Interviewer: The site on this target, a ricin-type beta-trefoil lectin protein from Actinoplanes, mixes greasy side chains with charged ones. How does a nanobody cover the first kind without stranding the second?

The target sequence is: MIVQRHWWNGSSTARFRRDVYIRSDGFQWDVLVQIGGTAGRYRVQECPGRGSALIVADAWRGSNEDWQELEPQAAAG

The starting nanobody is: EVQLVESGGGVVQPGGSLRLSCAASGSTISRGAMAWYRQAPGKQRELVALIDRRGSTDSADSVKGRFTISRVNAKDTVYLQMNSLRPEDTALYYCYMISNYGGDFLDYWGQGTLVTVSS

Here is the predicted structure of the unmutated complex.
Amino acid sequence: MIVQRHWWNGSSTARFRRDVYIRSDGFQWDVLVQIGGTAGRYRVQECPGRGSALIVADAWRGSNEDWQELEPQAAAG
Amino acid sequence: EVQLVESGGGVVQPGGSLRLSCAASGSTISRGAMAWYRQAPGKQRELVALIDRRGSTDSADSVKGRFTISRVNAKDTVYLQMNSLRPEDTALYYCYMISNYGGDFLDYWGQGTLVTVSS
């Protein structure tokens, strides 16, 4: 799965940091939500397609925080 | 505590129609995404359709053109209109809500309503 879109809630405290990713391998789509940064816990929700992934990612971000989109990192060779 | 209660399941002949309802209590649905999942015996639970808080929808390819999800926020209710039903649509149908509350990723499941499509 390759990261297609990535948001974070802008928290300066790692414990409160939240990240939301949309991922795909060209056939499958999912949304990964992460608590506590890259070393933290995560959940994955499979989606039938990009449209569903966008809706799920929006719902996980909610409306009460200043979510910021980050450029997806290219896979290191 | 949010509770989701489905209704409208039943037995129907192939080609028939049913409308499922999901009533939420303990919170408004206006802030969350709502979805329908289904699980047939021996299969994994699969997403059928979902609707965001603004009304945008998407659905699984297997039901596109046949199933329509909708919401009425004033009633805290989401619907699934199922047309042109097929035997492979036989499953328990679950209502699902996604919410972010204070930075917590929360989700809620209903108990399910059975849809049986058989001649």

Designer: None of these binders has been made or assayed, so every structure and binding effect is a prediction. Numbering runs sequentially along each chain, not by an antibody scheme. At the start, the binder's CDR2 lies along a target helix at Ser52, Ile55 and Asp58. CDR3 covers the target's Val56, Ala59 and Trp60 and reaches its Arg18 and Arg43. Each variant is compared with the incumbent, the best design so far.

Interviewer: What is I98L/N100M likely to do to binding?

Designer: It is predicted to diminish it. The binder's Leu98 covers the target's Val56, Ala59 and Trp60, as isoleucine does. Met100 gives up asparagine's hydrogen bond to the target's Trp60 backbone for wider packing and a backbone bond to Ala59. The binder's Phe105 and Asp107 also lose some packing, which may offset those gains.

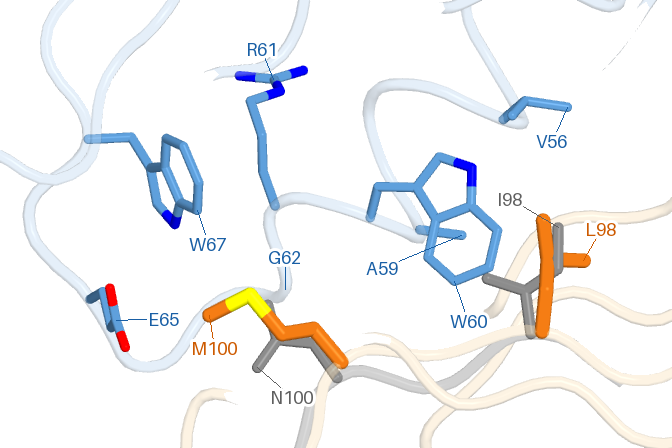
I98L/N100M beside target Val56, Ala59, Trp60 and Arg61, with old side chains gray, new ones orange and target residues blue. These views use one predicted model apiece and draw its polar contacts as dashes; the text counts only contacts that most of the models share.

Interviewer: Does the binder attach better after D52L/I98T?

Designer: No, it is predicted to attach far less well, and no reliable pose emerges. Threonine is smaller and more polar than the binder's Ile98, so it may suit the greasy helix face poorly, but the change at 52 could also contribute.

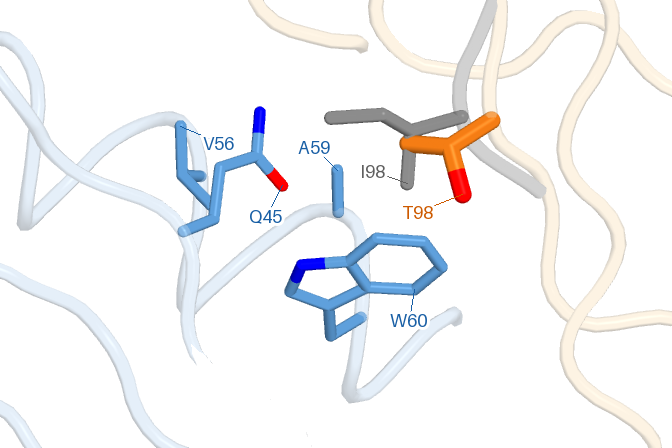
I98T laid onto the earlier pose, near target Val56, Ala59 and Trp60.

Interviewer: Does L50Y/D107I loosen the hold?

Designer: Yes, the modelled hold is greatly reduced. The binder's Tyr50 shifts its packing from the target's Ser52 and Ile55 to Ile55 and Val56. Ile107 still touches the target's Trp60 but cannot replace aspartate's salt bridge to Arg43.

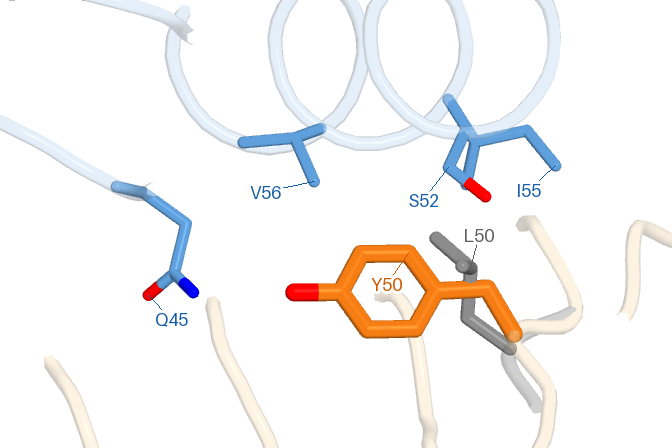
L50Y beside target Ser52, Ile55 and Val56.

Interviewer: What's the verdict on D104E/D107Y?

Designer: Unfavorable: weaker predicted binding. The binder's longer Glu104 forms a salt bridge with the target's Arg18, which aspartate only grazes. Tyr107, though, merely rests against the target's Arg43. The new ion pair apparently does not repay the lost one.

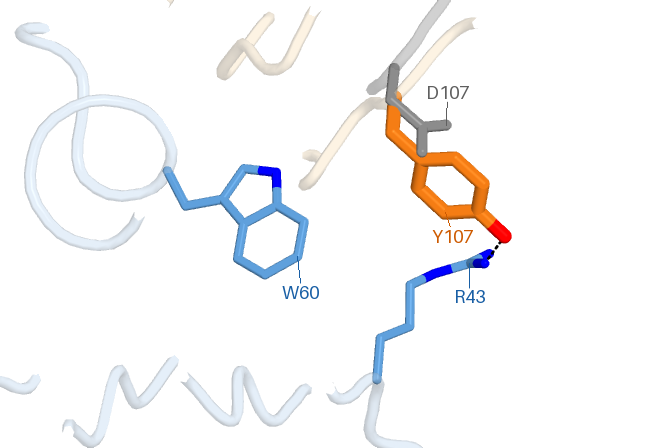
D107Y beside target Arg43 and Trp60.

Interviewer: How is L106Y/D107S likely to affect binding?

Designer: It is expected to diminish it. The binder's position 106 stays at the fringe with either side chain. Ser107 hydrogen-bonds to the target's Arg43, but a neutral hydroxyl is probably a poor stand-in for a carboxylate there.

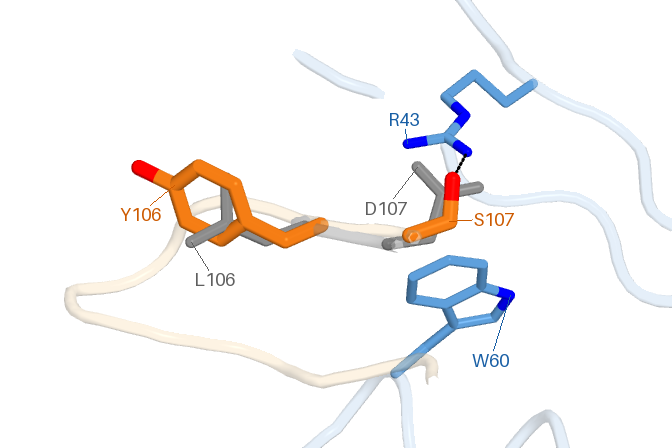
L106Y/D107S near target Arg43 and Trp60.

Interviewer: Is attachment better with R53S/D107Q?

Designer: No, it is expected to be poorer. Salt bridges go on both sides: the binder's Ser53 cannot reach the target's Asp58, and Gln107 leaves the target's Arg43, only brushing Trp60.

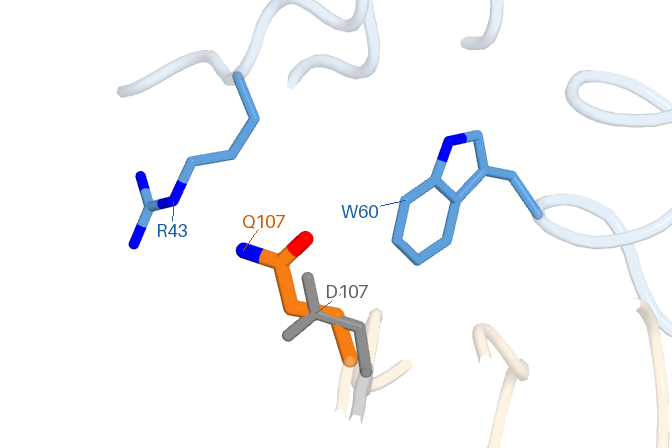
D107Q near target Arg43 and Trp60.

Interviewer: Does L50Y/F105I reduce the hold?

Designer: Yes, sharply in the prediction, with no trustworthy pose. In the incumbent, the binder's Phe105 nestles among the target's Arg18, Val33, Ile35, Trp60 and Trp67. Isoleucine may fit there badly, but the binder's Tyr50 has now appeared in two large losses and is also suspect.

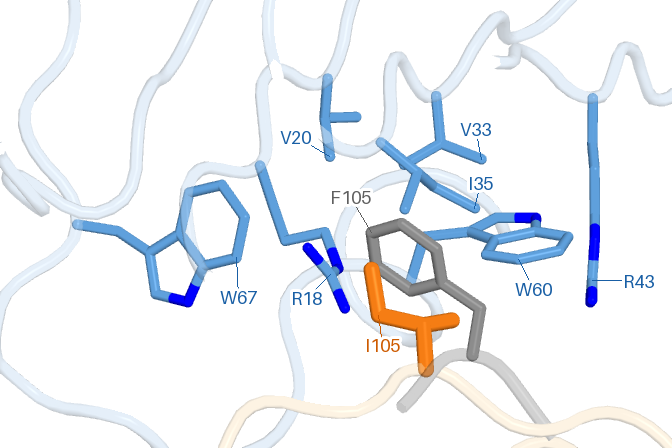
F105I with target Arg18, Val33, Ile35, Trp60 and Trp67.

Interviewer: And the verdict on I98A/L106K?

Designer: Very unfavorable: much weaker computed binding, and the pose is uncertain. Alanine at the binder's 98 would leave the target's Val56, Ala59 and Trp60 poorly covered, while Lys106 could bring positive charge near the target's Arg43. Either might be responsible.

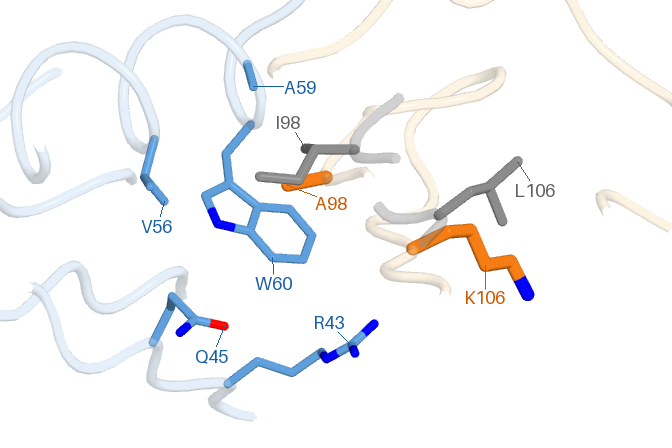
I98A/L106K with target Arg43, Val56, Ala59 and Trp60.

Interviewer: What should R54S/F105L do to binding?

Designer: The prediction is that it diminishes it. The binder's Ser54 drops arginine's salt bridge to the target's Asp58. Leu105 keeps contact with the target's Val33, Ile35 and Trp60 but falls short of Arg18 and Trp67.

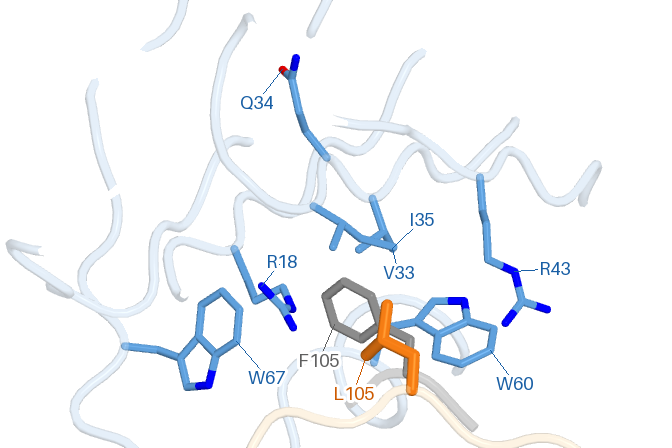
F105L among target Arg18, Val33, Ile35, Trp60 and Trp67.

Interviewer: Does R54K/G103S make it attach better?

Designer: No, about as before in the model. The binder's Lys54 finds no lasting partner, so the bridge to the target's Asp58 disappears. Ser103 keeps the backbone bond to the target's Arg18 and adds a hydrogen bond to Glu65. These may cancel, or that bridge may matter little. The incumbent stays.

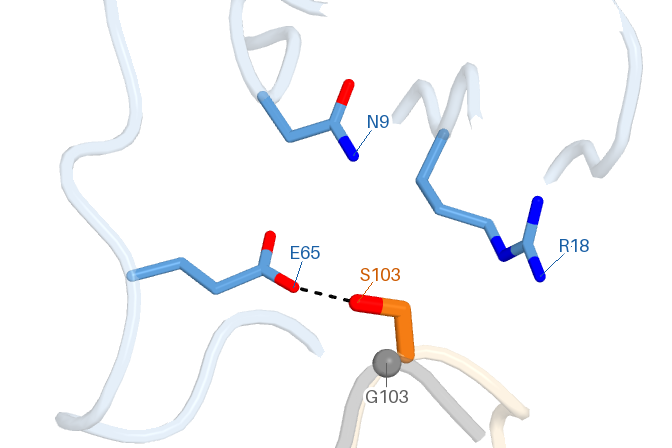
G103S near target Arg18 and Glu65.

Interviewer: Is the hold reduced by L50V/D107V?

Designer: Yes, the predicted hold is reduced. The binder's Val50 still meets the target's Ser52 and Ile55, whereas Val107 forfeits the bridge to the target's Arg43. That lost charge pairing seems the likelier cause.

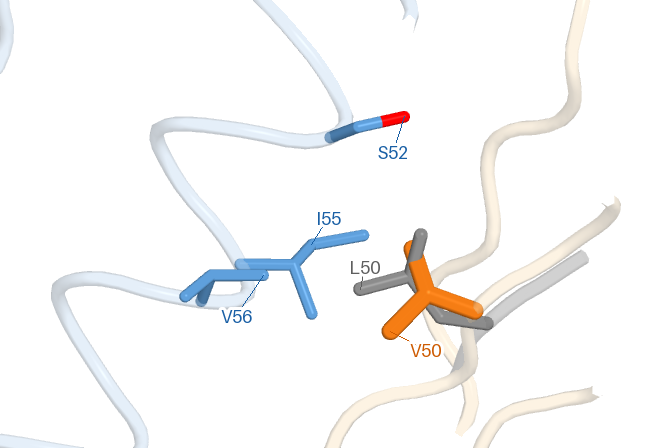
L50V beside target Ser52, Ile55 and Val56.

Interviewer: What's the verdict on D58S/D107N?

Designer: Strongly unfavorable: far weaker predicted binding. The binder's own Asp58 hydrogen-bonds to both the backbone and side chain of the target's Ser52, near the start of the helix, where a carboxylate is often well suited. Serine loses those bonds, and Asn107 offers the target's Arg43 only a neutral hydrogen bond.

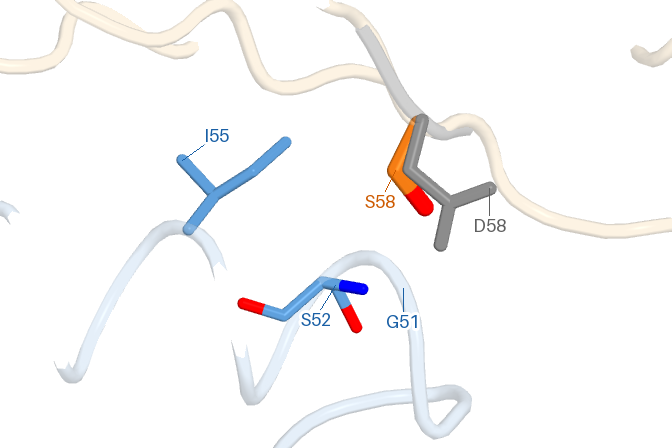
D58S beside target Gly51, Ser52 and Ile55.

Interviewer: What is I98F/F105L likely to do?

Designer: It is predicted to enhance binding, so this becomes the incumbent. The binder's Phe98 puts a larger hydrophobic surface against the target's Val56, Ala59 and Trp60. Leu105 touches just the target's Ile35 and Trp60, and the binder's Asn100 gains contacts with Trp60 and Glu65. Since F105L also appears in a losing variant, Phe98 is the plausible driver, though it is never tried alone.

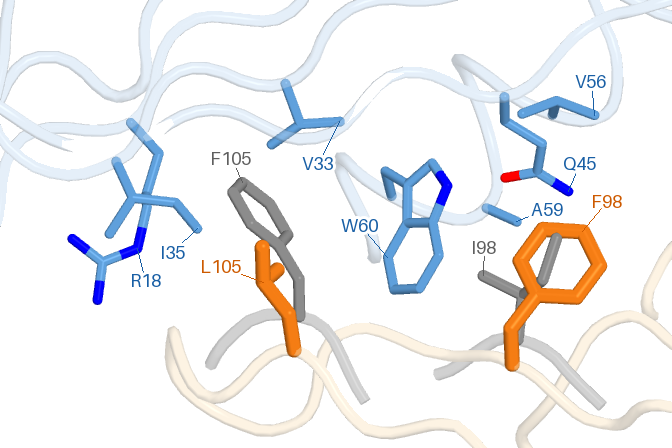
I98F/F105L with target Ile35, Val56, Ala59 and Trp60.

Interviewer: Does it attach better after D52S/S99G?

Designer: Yes, it is predicted to attach better, and both substitutions carry forward. The contacts don't explain why, as both positions only skim the target before and after. Serine may remove an unhelpful charge near the target's Asp58, or glycine may let CDR3 bend more easily.

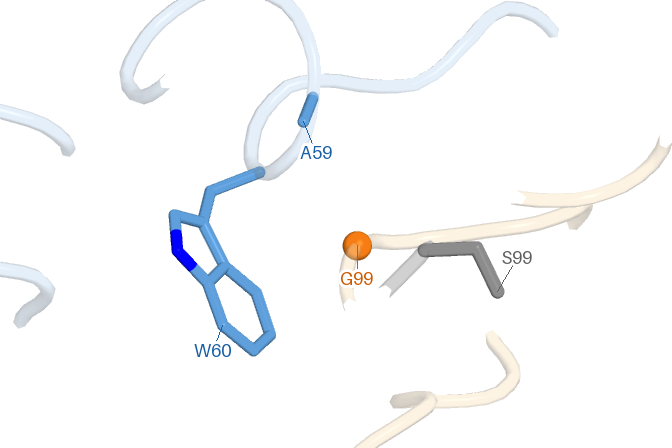
S99G near target Ala59 and Trp60.

Interviewer: Does S56E/G103E weaken the hold?

Designer: No, the modelled hold becomes firmer, making this the incumbent. The binder's Glu56 stays peripheral. Glu103, replacing a glycine that by now has no steady contact, hydrogen-bonds to the target's Ser63 and to the backbone of Ser63 and Asn64. CDR3 resettles, with Tyr101 gaining the target's Arg18 while Asn100 loses its bonds to the helix backbone. The new loop anchor plausibly helps, though it is not isolated.

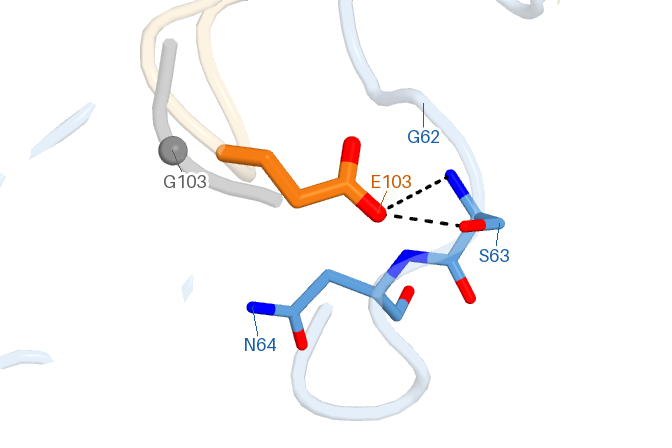
G103E beside target Gly62, Ser63 and Asn64.

Interviewer: What's the verdict on F98E/G102D?

Designer: Very unfavorable: much weaker expected binding. The binder's Glu98 hydrogen-bonds to the target's Gln45 and Trp60, but it leaves Val56 and puts a charge on a greasy patch. Asp102 sits close to the target's Glu65, where like charges probably repel.

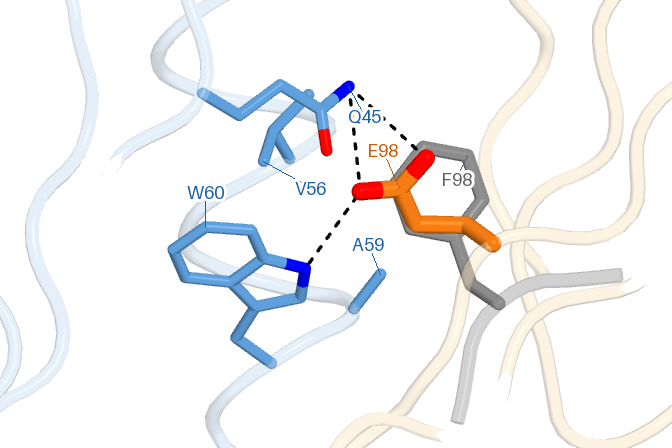
F98E among target Gln45, Val56, Ala59 and Trp60.

Interviewer: What is the likely effect of D58L/D107N?

Designer: It is predicted to diminish binding greatly. The binder's Leu58 cannot hydrogen-bond to the target's Ser52, and Asn107 only leans on the target's Arg43. The pose shifts, and the binder's Leu47 comes off the target's Pro48. Removing polar anchors at both positions may let it slide.

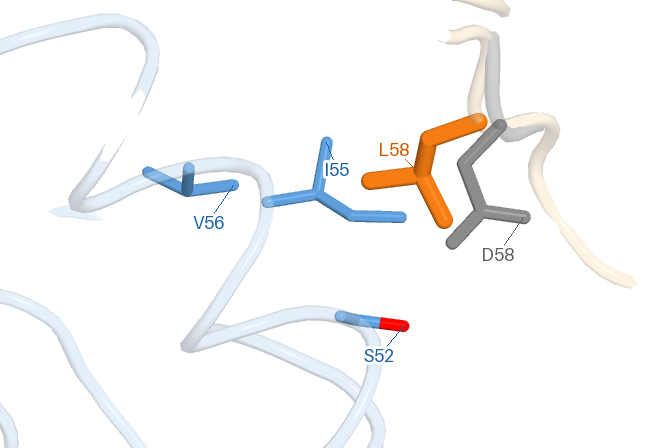
D58L near target Ser52, Ile55 and Val56, with the old binder laid onto the new pose.

Interviewer: Does A33Y/R53P improve attachment?

Designer: No, it is predicted to attach much less well. The binder's Tyr33 adds packing on the target's Ile55, Asp58 and Ala59, and Pro53 replaces an arginine that by now hardly touches the target. Yet the binder's Ser52 and Tyr101 lose contacts. The ring may crowd the interface, or proline may distort CDR2.

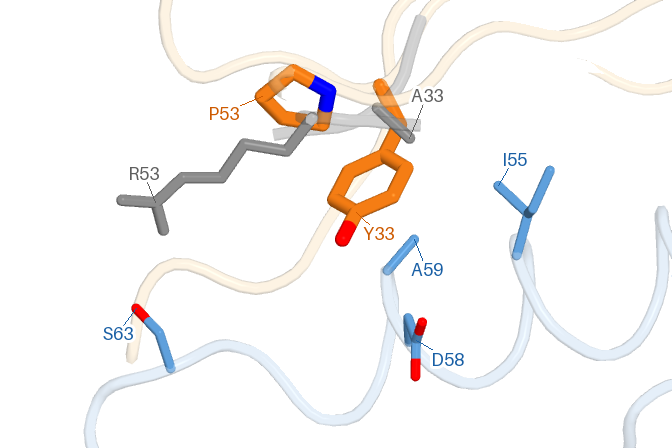
A33Y/R53P near target Ile55, Asp58, Ala59 and Ser63.

Interviewer: Does R54G/D107K reduce the hold?

Designer: Yes, the computed hold drops greatly. The binder's Gly54 abandons the target's Asp58, and Lys107 turns attraction to the target's Arg43 into likely repulsion. The binder's Glu103 also loses its bonds to the target loop.

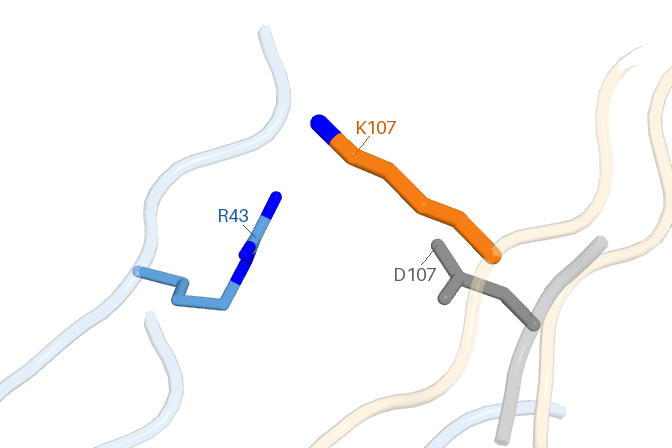
D107K beside target Arg43.

Interviewer: Which design comes out best?

Designer: The one carrying D52S/S56E/I98F/S99G/G103E/F105L. It is predicted to bind far better than the start, with a confidently modelled interface.

Its sequence is: EVQLVESGGGVVQPGGSLRLSCAASGSTISRGAMAWYRQAPGKQRELVALISRRGETDSADSVKGRFTISRVNAKDTVYLQMNSLRPEDTALYYCYMFGNYGEDLLDYWGQGTLVTVSS

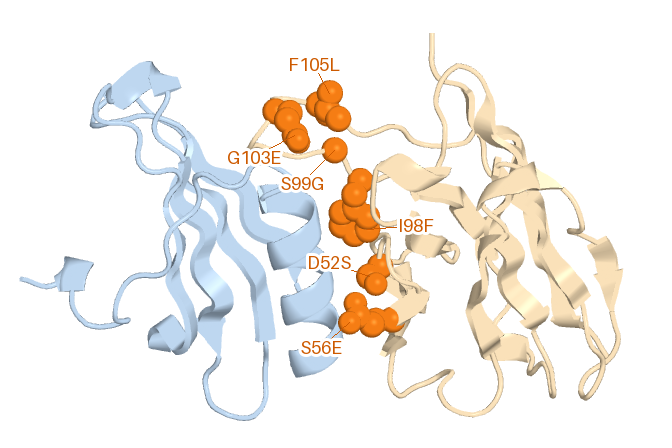
The whole final complex, with the target pale blue, the binder pale orange and side chains that differ from the start as orange spheres.

Interviewer: So what does this target want from a binder?

Designer: The predictions favor a hydrophobic center ringed by matched polar groups, though paired substitutions leave individual credit uncertain. The binder's 98 suits a large nonpolar side chain such as phenylalanine, over the target's Val56 and Ala59. Leu50 covers the target's Ile55. In the best design, the binder's Tyr101 occupies the patch around the target's Val33, Ile35 and Trp60 that Phe105 fills at the start.

Around that center, they favor binder carboxylates: Asp107 for the target's Arg43, Asp58 for its Ser52, Glu103 for its Ser63 and Asn64 loop, and Asp104 for its Arg18. The binder's Arg54 pairs with the target's Asp58, but seems less essential.

They disfavor replacing the binder's Asp107 or Asp58, since every variant that does so fares worse. Small or polar residues at 98, tyrosine at 50 and like charges facing the target's Arg43 or Glu65 also look best avoided.